Shaping a helical minibinder against LptE

The surface of LptE, an LPS-assembly lipoprotein from Pelagibacter, mixes greasy side chains with amides and charges. A binder must cover the former without burying the latter unpartnered, since a polar group stripped of water needs a replacement hydrogen bond. All structures and verdicts on binding here came from computation, not experiment.

The target sequence, possibly one domain of the protein: MIAKYLKIFNIFLILIFTYNCGFKPVLVGSDYNFSILVDKSSGNDQVNYKIKEKLKVVDGRNRTFKVIINTEETIKTISKDLKGDPTIYEIEINLDYKLTENNKVLIHKSSTQSSTYNNIQDKFELSKSKEILRDNLIDNLVSDIINSAGNLIVNPMGNDN

The starting 84-residue minibinder: SEPQLAEAKYQAMMIRIYITLLKILVEITKIYIKKQDEDSEEYKDLKELLADLKIQIQQAEHKLKQVEQAIKRVEAQMAAEANQ

Backbone model:
């Protein structure tokens, strides 16, 4: 009984906030005054492909940066039950990148994103949950690259000057 | 532009309100879970809702971070242009 009322309230919240706002930020996709192109990539091919695809939205006309990326994805067990069987996994994605302009390295930075997920017996649901988390981690890494490039636009003399 | 920045700030505020309401619903759901027999259908339904709410919060927090980072970037750009 009470679960039905709480679920209806949850649906009500979703409808009010997602339908009216859409959760689409007006600034993220189309208001860049610079672009970023992936020059070279190494490491994990799937992560690299997704970073390249997500950077395509950064297509401003004023300045063009190139990025050289190196990525690594690792999955490790961080919790086990009393029998030693894994119960919680951690997925971690490491990104090392260089932002360049006119073949000059302006920024060289490492960024790491990680999240945990439960070991569940349904392999399809486990795979789906893992892919959602993975995509979110890659979004965060891409945001780090974009923010670094944006900082170069607004801070051309460097941070200490 | 300034109108687009104001709309993005409004969106961030709305996402924050949404997250707060979801977190309140999480706490209410936890309270009712403790009142149920673990074998009951109500317990199972409440546990399912709790799992769904946690996912919704994670997605909303991810979106909020993206919006706030975009706002921060644009504000810094506007400040730099004003100094020119």
């Amino acid at each position: 009984m009470i679960a039905k009322y709480l679920k209806i309230f949850n649906i009500f919240l979703i409808l009010i906030f997602t339908y009216n706002c859409g959760f689409k930020p007006v600034l993220v996709g189309s208001d860049y005054n610079f672009s970023i192109l992936v020059d070279k990539s190494s490491g994990n091919d799937q992560v690299n492909y997704k970073i390249k695809e997500k950077l395509k939205v950064v297509d401003g006309r004023n300045r063009t940066f190139k990025v050289i990326i190196n990525t690594e994805e690792t999955i490790k067990t961080i919790s086990k039950d009393l029998k030693g069987d894994p119960t919680i996994y951690e997925i971690e994605i490491n990104l090392d990148y260089k932002l360049t302009e006119n073949n000059k390295v302006l920024i060289h930075k490492s960024s790491t994103q990680s999240s945990t997920y439960n070991n569940i017996q349904d392999k399809f649901e486990l795979s789906k949950s893992k892919e959602i988390l993975r995509d979110n981690l890659i979004d965060n890494l891409v945001s780090d690259i974009i923010n670094s490039a944006g900082n170069l636009i607004v801070n051309p003399m460097g941070n200490d000057n | 532009s300034e109108p687009q920045l104001a709309e993005a700030k409004y969106q961030a505020m709305m996402i924050r309100i949404y997250i707060t309401l979801l977190k309140i619903l999480v706490e209410i759901t936890k309270i009712y879970i403790k009142k149920q027999d673990e074998d009951s259908e109500e317990y199972k339904d409440l546990k399912e809702l709790l799992a769904d709410l946690k996912i919704q919060i994670q997605q909303a927090e991810h979106k909020l971070k993206q919006v706030e980072q975009a706002i921060k970037r644009v504000e810094a750009q506007m400040a730099a242009e004003a100094n020119q």

Each design was built on the reference, the best design so far, and compared with it. The starting binder, the first reference, had no reliably predicted pose.

E42K/K65E/A70V underperformed in silico and was dropped. It reversed two charges and enlarged an alanine, all on the binder's second helix. Neither version docked convincingly, so contacts could not explain the decline.

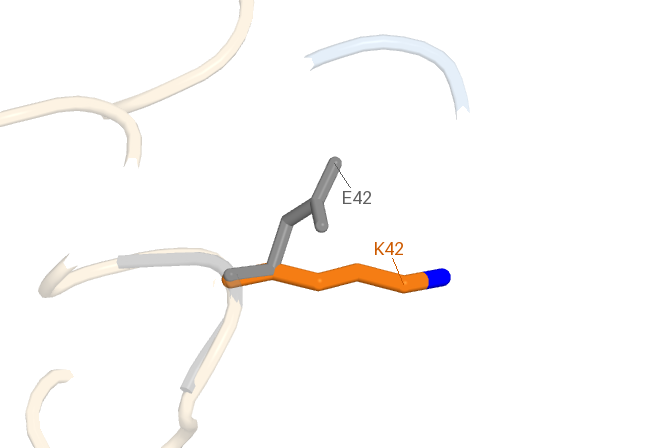
E42K, with the old binder laid onto the new pose and no target residue near enough to draw; close-ups show old side chains in gray, new ones in orange and target residues in blue. The close-ups each come from a single predicted structure, whose polar contacts are dashed; the description keeps to bonds found in a majority of the models.

A51L/A76K performed about level with the reference in silico and was not kept. Adding a leucine and a lysine to the second helix left the pose uncertain.

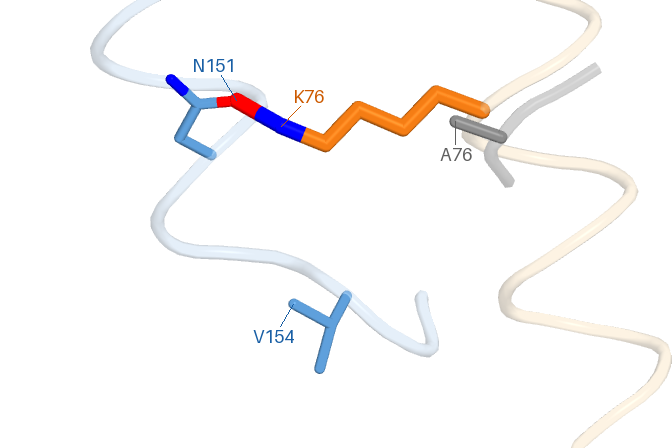
A76K with target Asn151 and Val154.

E42R/L49R underperformed the reference in silico. Arginines replaced an acid and a hydrophobic residue on the second helix, again with no dependable pose to interpret.

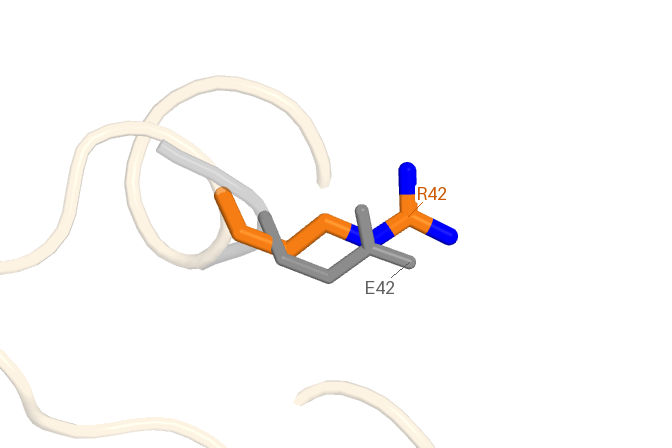
E42R, with the old binder laid onto the new pose and no target residue near enough to draw.

With E7L/E48K/Q69L, the design outperformed the start in silico and became the reference. A credible pose emerged. Leu7, on the binder's first helix, rested against target Val26. On the second, Lys48 formed a salt bridge with target Glu125, which the original glutamate would probably have repelled, while Leu69 grazed target Ser143. Both charge pairing and hydrophobic burial plausibly helped, but their shares could not be separated.

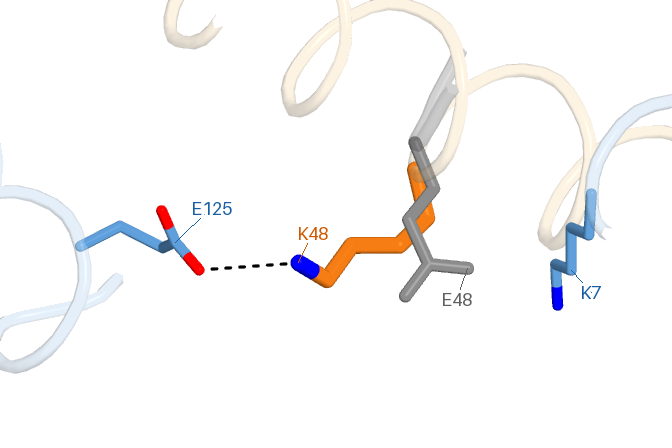
E48K with target Lys7 and Glu125.

Q11S/L46Y underperformed by a wide margin in silico, and the pose became unreliable. Binder Gln11, on the first helix, had hydrogen-bonded to the backbone of target Lys24, and Leu46, on the second, had lain against target Ala3. Serine may have been too short for that bond, or tyrosine too bulky for that space.

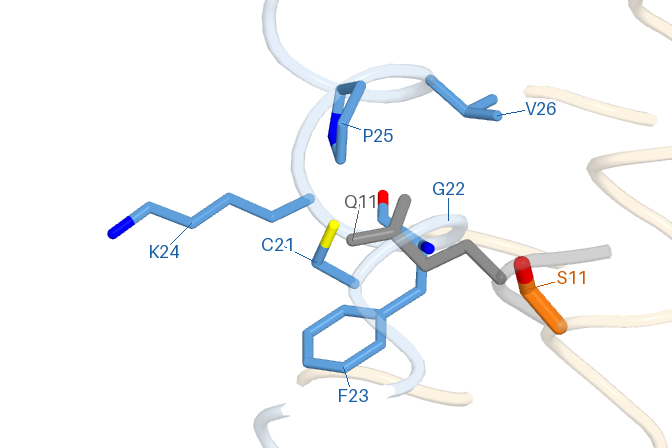
Q11S with target Cys21, Gly22, Phe23, Lys24, Pro25 and Val26.

Y18K/H62S greatly underperformed in silico, leaving no trustworthy pose. Tyr18, on the binder's first helix, had nestled among target Leu13, Ile14, Phe17 and Phe23, a greasy patch unlikely to welcome lysine's charge. His62, on the second, had touched target Asn136 and hydrogen-bonded to Asp139. Either substitution could have contributed.

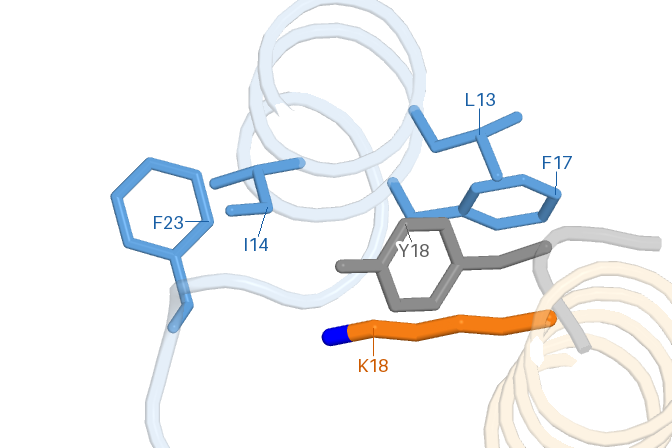
Y18K with target Leu13, Ile14, Phe17 and Phe23.

For T29F/V74Y, the result was severe underperformance in silico. Binder Thr29, on the first helix, had only brushed target Leu6, while Val74, on the second, had packed against target Leu27. The pose was lost, perhaps because at least one aromatic ring lacked room.

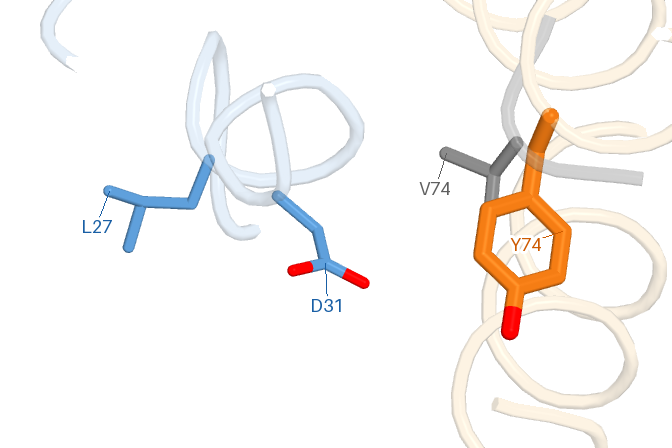
V74Y with target Leu27 and Asp31.

A51L/K63I outperformed the reference in silico and replaced it. Binder Lys63 had touched target Phe23 and hydrogen-bonded to its backbone; Ile63 instead met target Phe17, a natural partner for a nonpolar side chain. Leu51 skimmed target Asn118 and Ile120, where alanine had made no lasting contact. The binder's first helix also resettled, with Ile15 moving from target Phe23 to Phe17 and Gln11 losing its Lys24 bond while gaining Pro25. A51L had brought no gain alongside A76K, but that was in a binder without a settled pose, so the credit remained open.

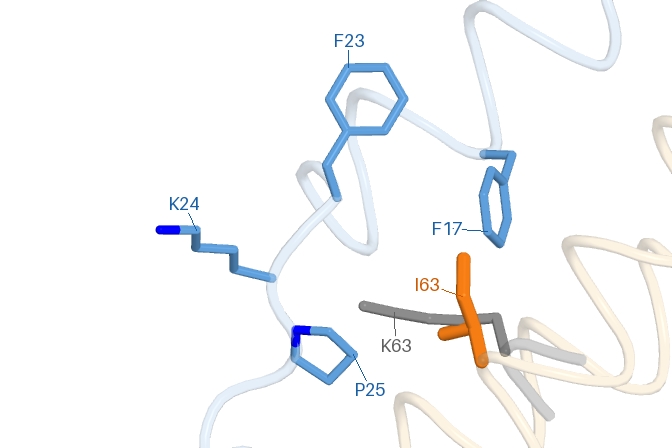
K63I with target Phe17, Phe23, Lys24 and Pro25.

I15P/Q77E underperformed in silico. Binder Ile15 had covered target Phe17 and Cys21, whereas proline, which tends to distort helices, kept only Phe17. Near the end of the binder's second helix, Gln77 had hydrogen-bonded to the backbone of target Asp31. Glutamate, unable to donate such a bond, only grazed target Asn33 and Val154. Binder Asp52 also ended up near the like-charged target Glu125.

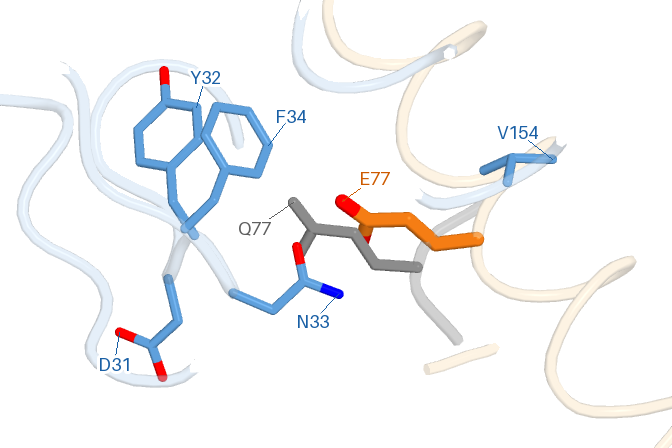
Q77E with target Asp31, Tyr32, Asn33, Phe34 and Val154.

In silico, Q11L/K65R underperformed badly, and no credible pose survived. Binder Gln11 had touched target Cys21 and Pro25 and hydrogen-bonded to the Val26 backbone, while Lys65 had bonded to target Asn140. Leucine's side chain cannot hydrogen-bond, and arginine presents its charge in a different shape. This second setback involving Gln11 suggested that its long amide mattered, although it was never changed alone.

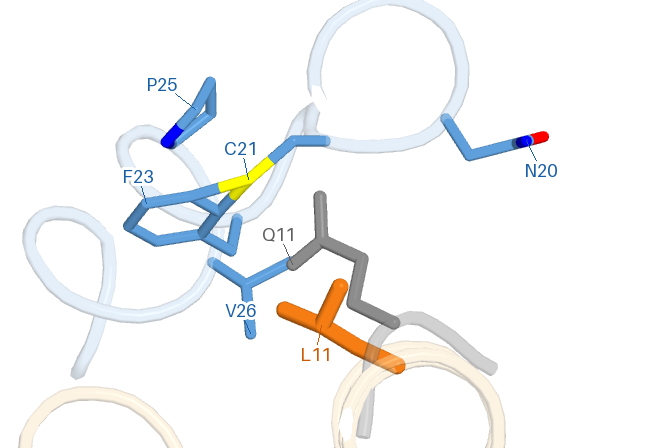
Q11L with target Asn20, Cys21, Phe23, Pro25 and Val26.

Y18W/Q77N underperformed the reference in silico. Binder Trp18 kept tyrosine's contacts with target Leu13 and Phe17 and added Ile16, but the first helix lost contacts with target Leu6, Pro25 and Val26, possibly nudged by the larger ring. The shorter Asn77 merely brushed target Asp31 and Asn33. Like glutamate before it, it lost glutamine's backbone bond.

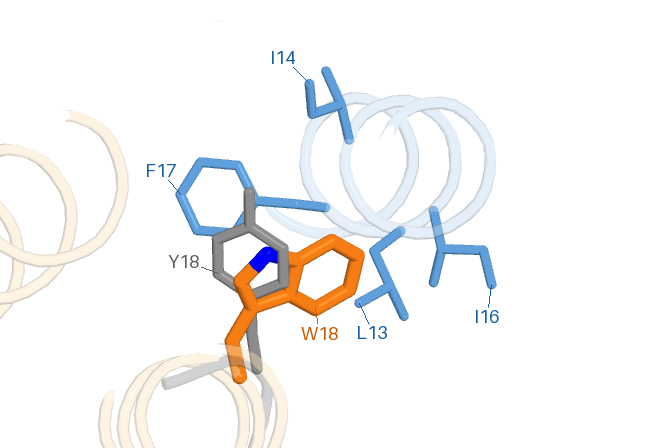
Y18W with target Leu13, Ile14, Ile16 and Phe17.

L53Y/A70F underperformed heavily in silico, and the docking became uncertain. On the binder's second helix, Leu53 had lain against target Asn10, and Ala70 against target Leu27 and Val28. An alanine already touching its neighbours usually has little room to grow, so crowding was a likely cause, though tyrosine could also have interfered.

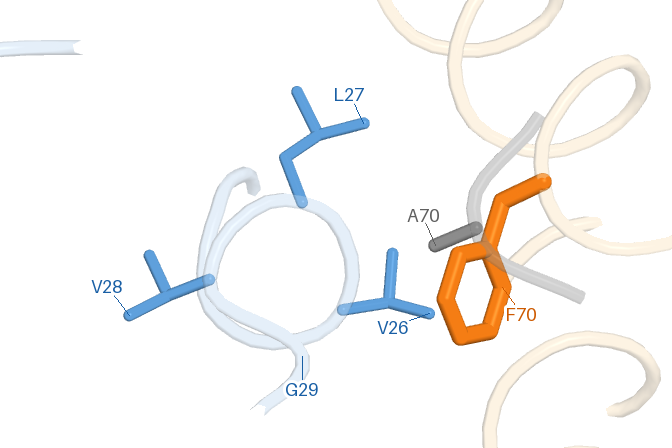
A70F with target Val26, Leu27, Val28 and Gly29.

I55V/H62S outperformed in silico, becoming the new reference. Binder Ile55 had lacked a consistent partner, yet the smaller valine packed against target Ser129, Ile132 and Leu133. Ser62 traded histidine's bond to target Asp139 for one to Asn140. The smaller side chains may have let the second helix settle differently: binder Lys47 and Leu50 gained contact with target Asn118, although Gln59, Lys65 and Gln66 lost hydrogen bonds. Since H62S was tolerated here, Y18K looked the likelier cause of their earlier joint decline.

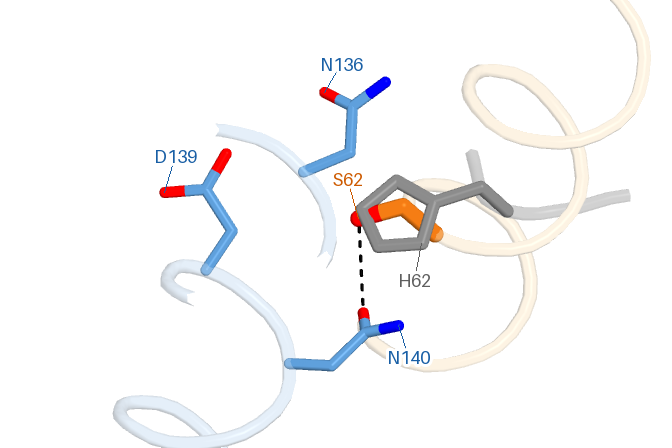
H62S with target Asn136, Asp139 and Asn140.

K54A/R73F outperformed that reference in silico and was carried forward. Binder Arg73 had scarcely reached target Leu27 and Ser30, whereas Phe73 lay against target Tyr32, Ile146 and Gly150. A helical glycine leaves a shallow hollow, which could suit a flat ring. Nearby, binder Leu69 gained target Ile146 and Lys72 bonded to Asn147. Position 54 made only glancing contact with target Thr116 and Leu133 before and after, so phenylalanine seemed the likelier contributor.

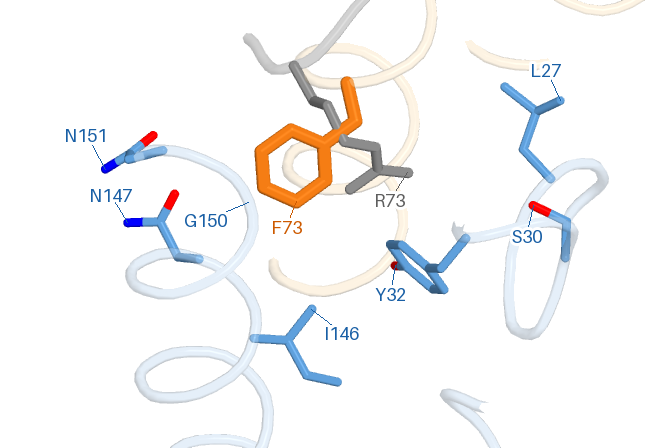
R73F with target Leu27, Ser30, Tyr32, Ile146, Asn147, Gly150 and Asn151.

L69N/A76K underperformed in silico and was set aside. Binder Leu69 had covered target Ser143, Ile146 and Asn147; asparagine bonded to Ser143 but gave up Ile146. Lys76 packed against target Val154, which alanine had only grazed, and bonded to Asn151, while binder Lys72 lost its bonds to Asn147 and Asn151. The new polar contacts apparently did not repay those losses.

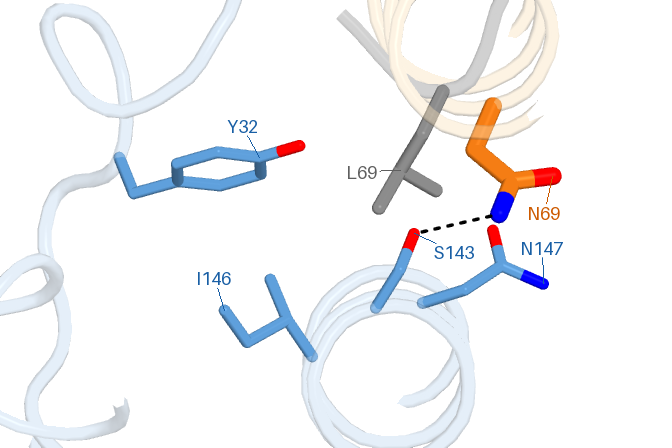
L69N with target Tyr32, Ser143, Ile146 and Asn147.

The best design overall carried E7L/E48K/A51L/K54A/I55V/H62S/K63I/Q69L/R73F. It far outperformed the start in silico and had a confidently predicted interface.

Its sequence: SEPQLALAKYQAMMIRIYITLLKILVEITKIYIKKQDEDSEEYKDLKKLLLDLAVQIQQAESILKQVELAIKFVEAQMAAEANQ

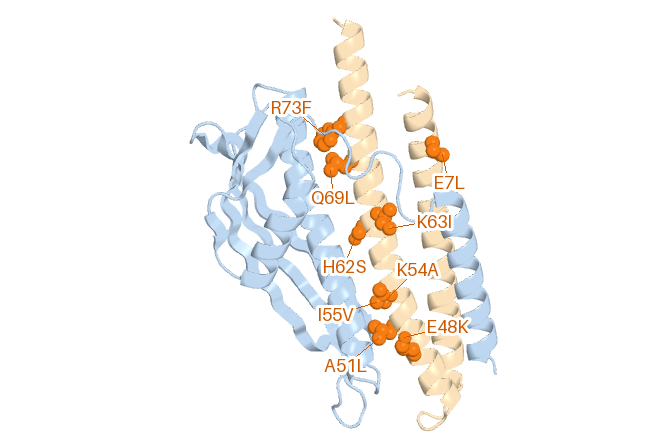
The whole final complex, with the target pale blue, the binder pale orange and side chains that differ from the start as orange spheres.

The predictions favored nonpolar cover for the target's N-terminal helix and following loop: binder Ile15 and Tyr18 on Phe17, Leu25 on Leu6 and Phe9, Ile63 on Pro25, Leu7 on Val26, and compact Ala70 and Val74 on Leu27. Within that patch, they favored a long amide, binder Gln11, bonded to the target backbone.

Across the rest of the site, they favored binder Leu51 against target Tyr117, Ile120 and Leu126, Val55 against Ile132 and Leu133, and Leu69 and Phe73 around Ile146. Polar partners completed the modelled interface: binder Lys48 and Lys65 for target Glu125 and Asp144, a small Ser62 for Asn140, Lys72 for Asn147 and Asn151, and Glu42 for the target's N-terminal backbone.

The predictions disfavored designs that put aromatic bulk at binder positions 46, 70 or 74, proline at 15, lysine or tryptophan at 18, or asparagine at 69, or that replaced Gln11 or Gln77. Each warning came from combined substitutions, so it remained an inference about the individual position.